Engineer: The target is precorrin-2 dehydrogenase, or possibly one domain of it: MAYFPFFVDIEGKRCLIAGGGTVAFRKALTLMDYGPDIVIVAPRVIPEMERLIKESRGKLTWRRREVKETDLATMDFVIAGTSDEEVNRRISNWCRERRIPVNVADQQEECSFIFPALIKDGDITVGISTGGNSPALARYLKKQLKDAIPKGLGSLAKQLGSYRDMVREKVDSLPVRRSIFRAMTEEGIRQGGFSGEQAEELIERMLAEHEK

The starting design is a 72-residue minibinder: DKVRVKERTIEVDGKEYTVTEIYFEDDSPYDYYDDVVLEVTDSDGNVFYFYVDEDDDNVEEVAERRIRRRLR

Co-folded model of the target and the binder:
């Protein structure tokens, strides 16, 4: 199996989660930060899931019953997260017949996509996978990478993004733009970000240097 | 299975919140193990959840940061 790390926009996509236990809850909570519409299908859910559904303001809805094949209609992706391995495999087979991406809890060979270990700082996202070989190694790598990443880079990324239009307005030359963006990134990392005044001063300085 | 750790109360911008740590026991060798979930209840009884890395984060500081972010 080869899991290529696409970053996929799932905002507004429809997700079916079969199951109402802790596995289903954890996966629902992971996905909610990314804005899909989630349908939970289970006869019962843990209290935490029930509260999550209530507080979701409609992003999570609950079909209080066993999962049916017809539940796959209109779904963009599926999570088979019941405690019953046979039910999960049946869901997986339904998904494969329809070419719907499926994640099957604790059955990696049945998955067409996986949940990686995640580091997130603002818009910066790092996904870590060991191909299902070792969750403990993935945890170790997450810890090492998180410790190695300077604090505040998410805020810096947002600052750098906010100045892109200004630089494009002031500079026609692509190589000069690239030099300016690189210098802004380097300076922002060195000093832990900048004020708006500092950013404008840097851009003006870089423009003067390149006009020479 | 899950383990709920003792509730604590914090104050953020003049409002009181109840924060509970939830640790999930993983029955699968393939699942990711290092997530802790915070359950936060505001003074009006609204409940929300978010992940916290187990690794040395101060729960109160994380909760305070996430509460402020949610209020924006």
């Amino acid at each position: 199996m080869a899991y290529f790390p696409f970053f996929v926009d799932i905002e507004g996509k429809r997700c079916l989660i079969a199951g109402g236990g802790t596995v289903a809850f954890r996966k629902a909570l992971t996905l909610m930060d990314y804005g899909p519409d989630i349908v939970i299908v289970a006869p019962r859910v843990i209290p935490e899931m029930e509260r999550l559904i209530k507080e979701s303001r409609g992003k999570l809805t609950w079909r209080r019953r066993e999962v049916k094949e017809t539940d796959l209609a209109t779904m963009d992706f599926v999570i088979a997260g019941t405690s019953d391995e046979e039910v999960n495999r049946r869901i997986s087979n339904w998904c494969r017949e329809r070419r719907i991406p499926v994640n099957v809890a604790d059955q990696q060979e049945e998955c067409s996509f996986i949940f990686p270990a995640l580091i997130k700082d603002g818009d910066i996202t790092v996904g870590i996978s060991t191909g299902g070989n070792s969750p403990a190694l993935a945890r170790y790598l997450k810890k090492q990478l998180k410790d190695a990443i300077p604090k505040g880079l998410g805020s810096l990324a947002k600052q750098l993004g906010s100045y892109r239009d200004m630089v494009r307005e002031k500079v026609d030359s692509l190589p000069v733009r690239r030099s300016i963006f690189r210098a802004m990134t380097e300076e922002g990392i060195r000093q832990g970000g900048f004020s708006g005044e500092q950013a404008e001063e840097l851009i003006e300085r870089m423009l003067a240097e390149h006009e020479k | 299975d899950k383990v709920r750790v003792k509730e604590r109360t914090i104050e953020v911008d003049g409002k009181e919140y109840t924060v509970t740590e939830i640790y999930f026991e993983d029955d699968s060798p393939y699942d990711y193990y290092d997530d802790v979930v915070l359950e936060v209840t505001d003074s009006d009884g609204n409940v929300f959840y978010f992940y916290v890395d187990e690794d040395d984060d101060n729960v109160e500081e994380v909760a305070e940061r996430r509460i402020r972010r949610r209020l924006r």

What is the site like?

Analyst: It is mostly helical. Target Phe25, Leu29 and Leu52 form a hydrophobic patch, with Arg26, Arg51, Glu48 and Glu55 nearby. Another stretch presents Arg139, Lys142, Lys143 and Lys146. All structures and outcomes here are computed, not measured, so real binding may differ.

Engineer: Is the binder improved by p.Asp1Gln, p.Arg4Lys, p.Tyr30Arg and p.Glu39Arg together?

Analyst: It appears not; predicted binding worsens. Strand position 4 loses its salt bridge to target Glu48, and position 39 swaps a bridge to target Arg51 for a like-charge approach. Both may contribute. Positions 1 and 30 only graze the target.

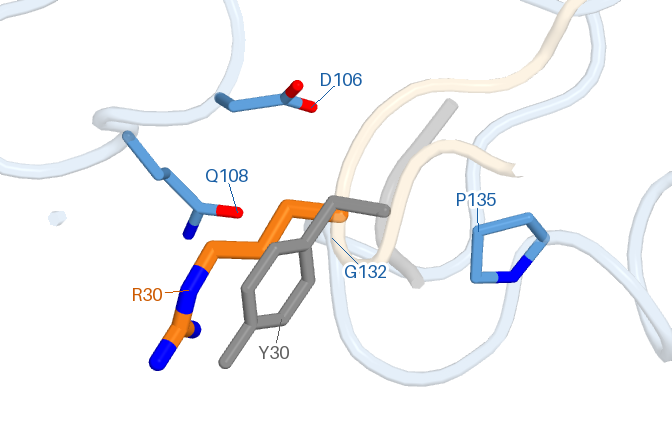
Binder p.Tyr30Arg near target Asp106, Gln108, Gly132 and Pro135, with the old side chain gray, the new orange and the target blue. The close-ups each come from a single predicted structure, whose polar contacts are dashed; the text counts only contacts that most of the models share.

Engineer: Categorise the step with p.Phe24Asp, p.Ser28Asp, p.Glu39Leu and p.Asp53Ser.

Analyst: Strongly affinity-reducing, by prediction, with no reliable bound arrangement. The original side chains pack against target Thr22, Phe25 and Arg26, hydrogen-bond to Asp106, and pair with Arg51 and Lys146. Their losses cannot be separated here.

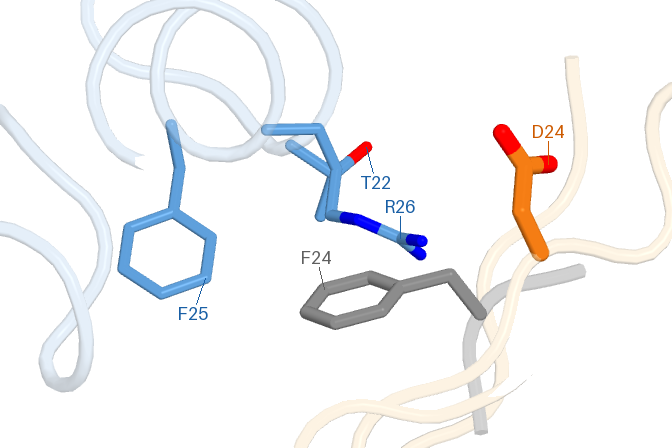
Binder p.Phe24Asp beside target Thr22, Phe25 and Arg26.

Engineer: My colleague thinks p.Val47Tyr binds more poorly than the best design so far. Is that true?

Analyst: The prediction agrees, by a large margin. This strand valine rests against target Arg51, whereas the variant finds no dependable placement. Tyrosine may be too bulky there.

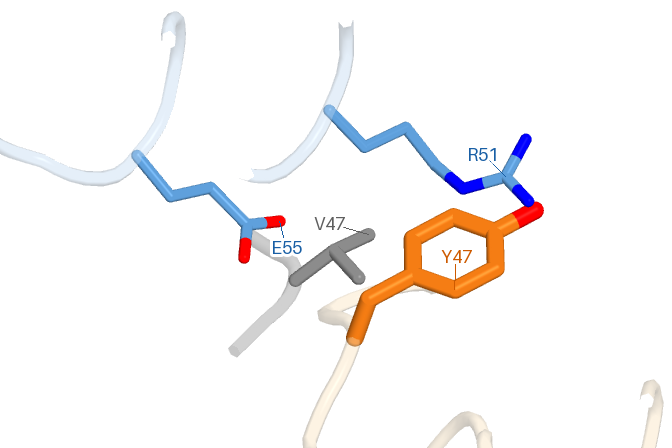
Binder p.Val47Tyr near target Arg51 and Glu55.

Engineer: Is p.Phe24Glu expected to increase affinity?

Analyst: No; a large decrease is expected, and the docking becomes uncertain. The strand's phenylalanine lies against target Thr22, Phe25 and Arg26. A carboxylate probably cannot replace that nonpolar surface, even beside an arginine.

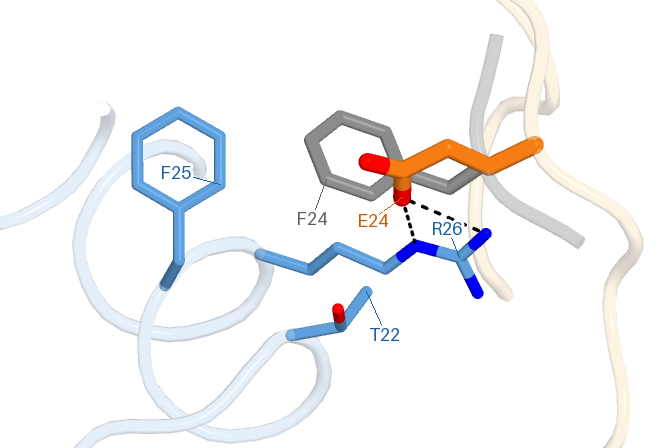
Binder p.Phe24Glu beside target Thr22, Phe25 and Arg26.

Engineer: Does p.Asp27Glu improve the binder?

Analyst: It appears not; predicted binding hardly changes. Neither acid at this loop position holds on to the target. Binder Asp35 gains a salt bridge to target Arg26, without evident benefit.

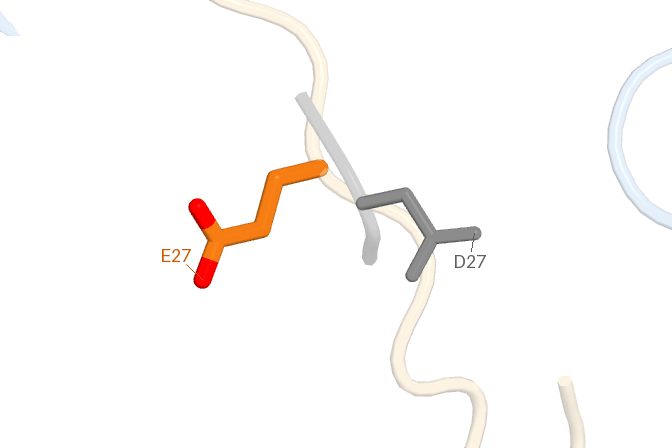
Binder p.Asp27Glu, with no target residue near enough to draw.

Engineer: How would you categorise p.Asp26Asn, p.Tyr30Met, p.Tyr33Pro and p.Glu39Thr?

Analyst: Sharply affinity-reducing in the model, which cannot settle on a complex. Binder positions 26 and 30 start with only glancing contacts. Threonine cannot keep the salt bridge to target Arg51, and proline could distort the loop backbone that bonds to target Arg139. The cause remains open.

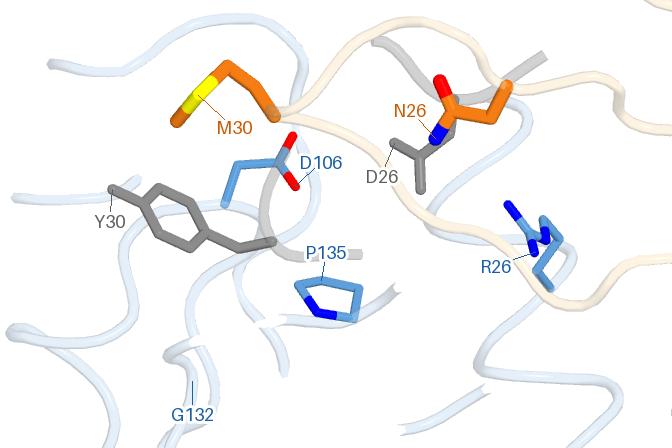
Binder p.Tyr30Met and p.Asp26Asn, laid onto the earlier design's pose, near target Arg26, Asp106, Gly132 and Pro135.

Engineer: Is my colleague right that p.Tyr51Glu weakens binding?

Analyst: Yes, according to the prediction. Glutamate on this strand gains a salt bridge to target Arg26, still touches Leu29 and still hydrogen-bonds to Thr30. However, it loses tyrosine's packing on Arg26 and Thr30 and its bond to the Arg26 backbone. The broad ring seems worth more than the charge pair.

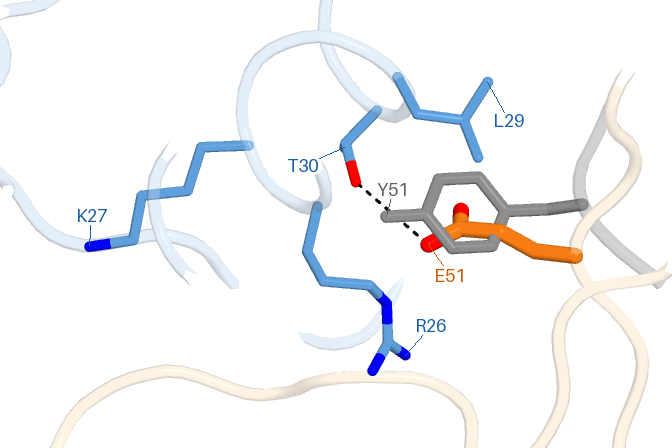
Binder p.Tyr51Glu beside target Arg26, Lys27, Leu29 and Thr30.

Engineer: Should p.Asn46His raise affinity?

Analyst: Yes, an increase is expected. Asparagine on this strand only brushes target Glu55, while histidine packs against it and forms a hydrogen bond. The ring plausibly supplies both reach and a donor for the carboxylate. This becomes the best design so far.

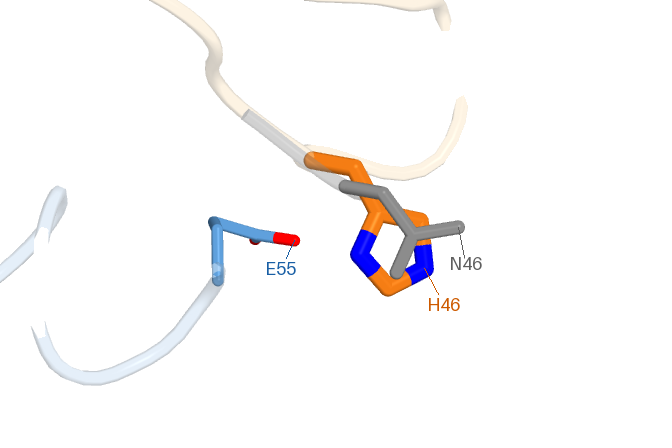
Binder p.Asn46His beside target Glu55.

Engineer: With that histidine in place, is the binder improved by p.Asp27Glu?

Analyst: It appears not; the prediction is about level. Position 27 again makes no lasting contact. Binder Asp55 loses its salt bridge to target Lys143 at no apparent cost.

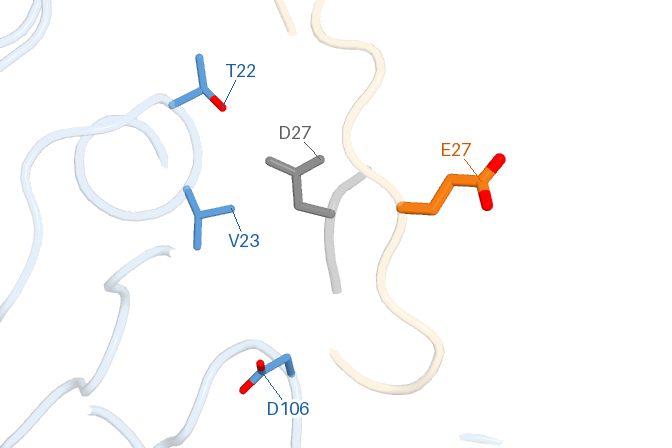
Binder p.Asp27Glu near target Thr22, Val23 and Asp106.

Engineer: Categorise p.Tyr49Val.

Analyst: Affinity-reducing, with a large predicted loss. This strand tyrosine spans target Phe25, Leu29, Glu48, Arg51 and Leu52, and hydrogen-bonds to Arg51. Valine reaches only the leucines, probably leaving the patch underfilled. Binder Asp31 also lets go of target Asn103 and Phe115.

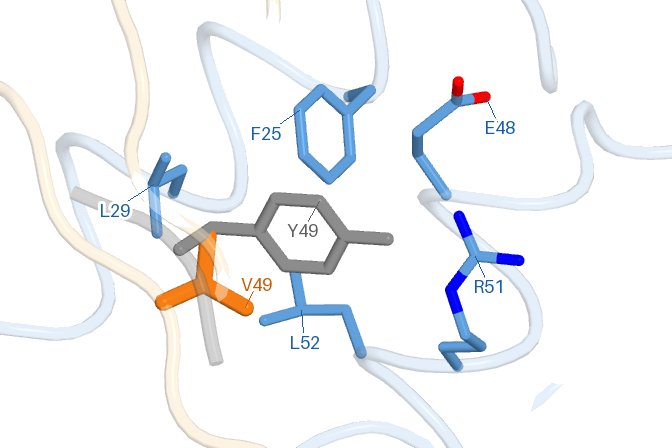
Binder p.Tyr49Val among target Phe25, Leu29, Glu48, Arg51 and Leu52.

Engineer: My colleague expects poorer binding from p.Arg4Ile, p.Tyr30Trp, p.Tyr33Phe and p.Glu39Ala. What is your opinion?

Analyst: No, predicted binding is comparable. The salt bridges to target Glu48 and Arg51 disappear, as does the hydrogen bond from binder Tyr33 to target Lys27. Meanwhile, in the loop, Trp30 adds packing on target Gln107 and Ile114, and Phe33 on Phe115. Gains may offset losses, or those polar contacts may matter little.

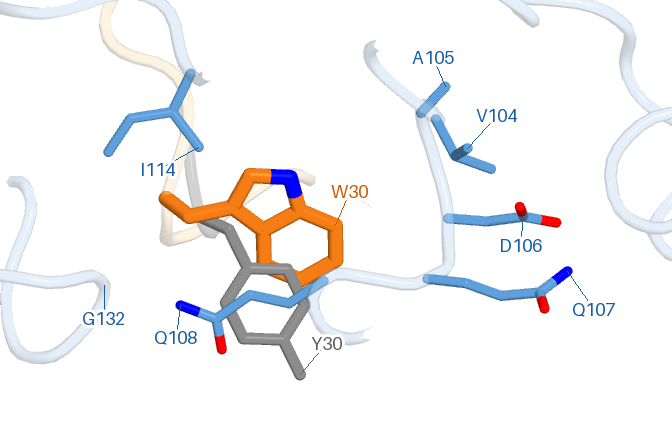
Binder p.Tyr30Trp near target Asp106, Gln107, Gln108 and Ile114.

Engineer: Are p.Tyr30Phe, p.Tyr33Asp, p.Asp34Pro and p.Tyr49Phe expected to increase affinity?

Analyst: No; little change is expected. Binder Phe30 packs more widely, reaching target Cys111 and Ile114, Asp33 pairs with target Lys27, and Phe49 keeps the tyrosine's packing. Against that, Pro34 gives up a salt bridge to target Lys142, and His46 disengages from target Glu55. The histidine-only variant stays the best design so far.

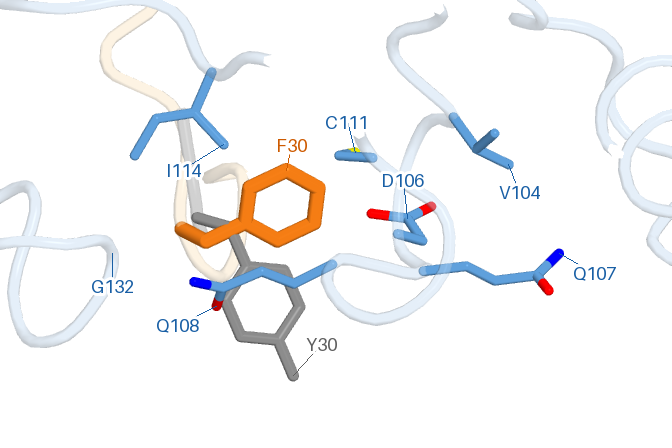
Binder p.Tyr30Phe near target Asp106, Gln108, Cys111 and Ile114.

Engineer: Is the binder improved by p.Tyr30Phe, p.Tyr32Pro, p.Val47Ser and p.Tyr49Phe?

Analyst: It appears so, in the prediction. Binder Pro32 keeps target Pro116 and Ala117, trades Arg139 and Lys142 for Pro135 and Ala138, and loses a backbone bond to Phe115. Its compact ring may suit that nonpolar surface. Phe30 lies on target Gln108 and Gly132, Ser47 retains a backbone bond to target Glu55, and Phe49 still covers the hydrophobic patch. No substitution can take sole credit, and all four carry forward into the best design so far.

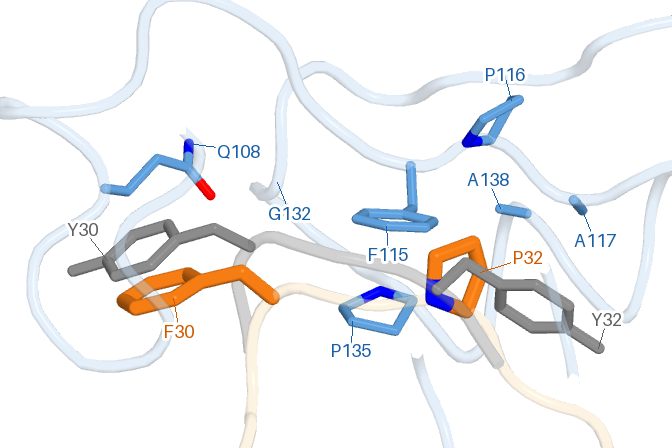
Binder p.Tyr32Pro and p.Tyr30Phe near target Gln108, Pro116, Ala117, Gly132, Pro135 and Ala138.

Engineer: Which category fits p.Asp1Gly, p.Pro32Ala, p.Phe49Leu and p.Tyr51His?

Analyst: Affinity-reducing, as modelled. Every side chain shrinks and sheds contacts: Gly1 with target Ile46, Ala32 with Pro116 and Ala138, Leu49 with Leu29, Glu48 and Arg51, and His51 with Arg26. Thinner packing overall is the likely reason.

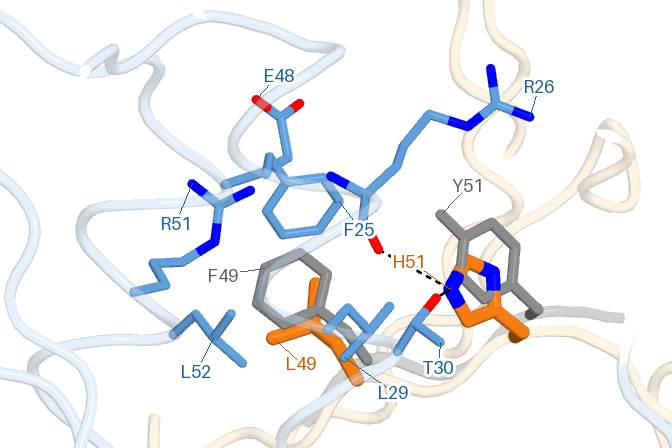
Binder p.Phe49Leu and p.Tyr51His near target Phe25, Arg26, Leu29, Thr30 and Leu52.

Engineer: My colleague suspects that p.Asp27Pro, p.Tyr33Trp, p.Asp35Gln and p.Tyr51Phe bind more poorly than the best design so far. Do you agree?

Analyst: No, computed binding is similar. Binder Trp33 still packs on target Arg26 and Lys27, and Phe51 on target Arg26, Leu29 and Thr30, though both tyrosines' hydrogen bonds vanish. This suggests the rings matter more than the hydroxyls. Positions 27 and 35 merely skim the surface.

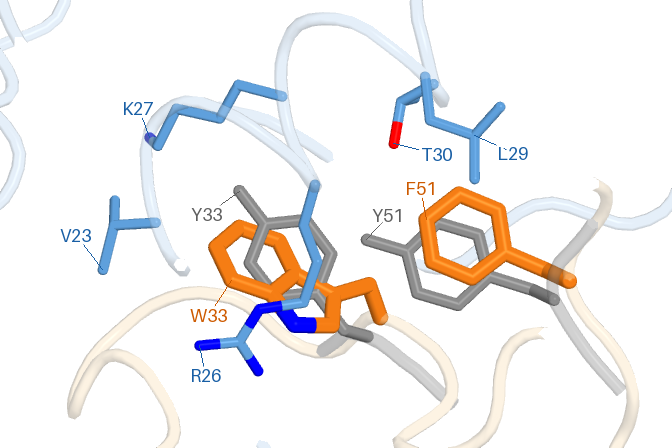
Binder p.Tyr33Trp and p.Tyr51Phe beside target Arg26, Lys27, Leu29 and Thr30.

Engineer: Would you expect higher affinity from p.Val3Met, p.Asp27Tyr, p.Glu39His and p.Asp53Glu?

Analyst: No; a decrease is expected. Binder Met3 gains packing on target Thr22 and Glu48, Glu53 keeps the bridge to target Lys146, and Tyr27 scarcely reaches the target. However, His39 loses the bridge to target Arg51, His46 leaves target Glu55, and Tyr51 loses its bond to target Thr30. These losses may add up.

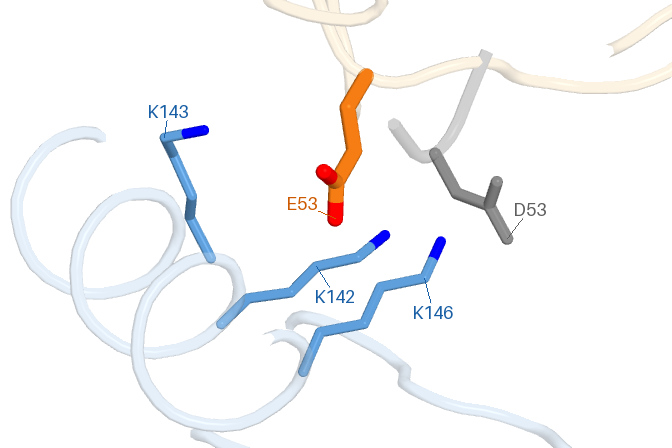
Binder p.Asp53Glu near target Lys142, Lys143 and Lys146.

Engineer: Do p.Pro32Asp, p.Tyr33Glu, p.Ser47Asn and p.Tyr51Lys improve it?

Analyst: It appears not; predicted binding worsens greatly. Both new acids pair with target Lys27, but Asp32 abandons the surface around target Pro116 and Pro135, and binder positions 33 and 51 stop packing on target Arg26. Asn47 keeps the backbone bond to target Glu55. Salt bridges again seem a poor exchange for ring packing.

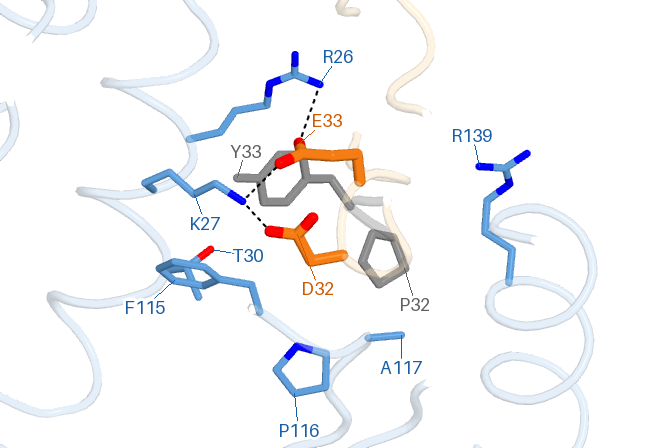
Binder p.Pro32Asp and p.Tyr33Glu near target Arg26, Lys27, Phe115 and Pro116.

Engineer: Categorise p.Ser28Pro.

Analyst: Affinity-neutral, by prediction. The loop serine makes only faint contact. Proline packs on target Arg26, and binder Asp26 bonds to that arginine, but binder Tyr33 and Asp34 release it. The loop appears simply to exchange contacts, and the substitution is not kept.

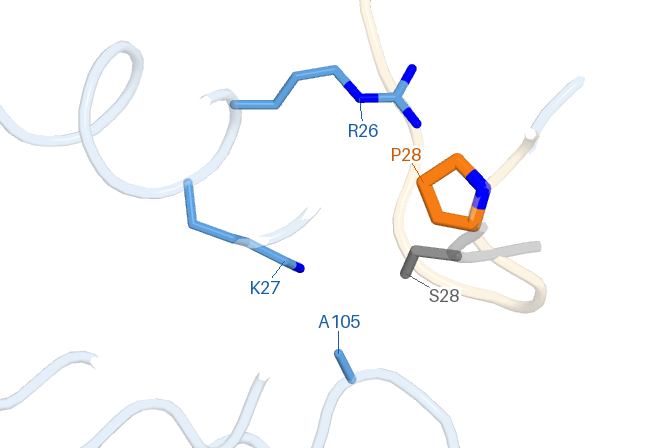
Binder p.Ser28Pro near target Arg26, Lys27 and Ala105.

Engineer: Which design is best overall?

Analyst: The one carrying p.Asn46His, p.Tyr30Phe, p.Tyr32Pro, p.Val47Ser and p.Tyr49Phe. It is predicted to bind far better than the start, with a confidently modelled interface.

Its sequence is: DKVRVKERTIEVDGKEYTVTEIYFEDDSPFDPYDDVVLEVTDSDGHSFFFYVDEDDDNVEEVAERRIRRRLR

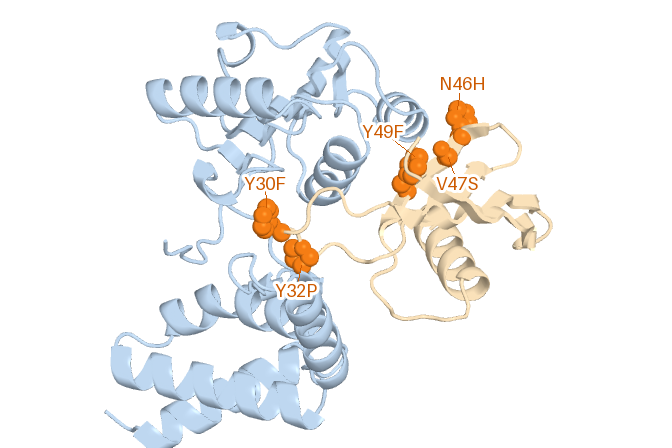
The final complex, with the target pale blue, the binder pale orange and side chains that differ from the start as orange spheres.

Engineer: What does this target want from a binder?

Analyst: The predictions favor phenylalanine at binder position 24, and phenylalanine or tyrosine at 49 and 51, covering the target surface around Phe25, Arg26, Leu29 and Leu52. They also favor histidine at 46, facing target Glu55, and a small residue at 47. Proline at 32 and phenylalanine at 30 belong to the preferred combination, though neither is assessed alone. Binder acids at 31, 34, 39, 53 and 55 complement the target's lysines and Arg51, although some of those pairings seem dispensable.

The predictions argue against acids at 24 or 51, valine at 49 and tyrosine at 47, and more generally against giving up ring packing to gain a salt bridge.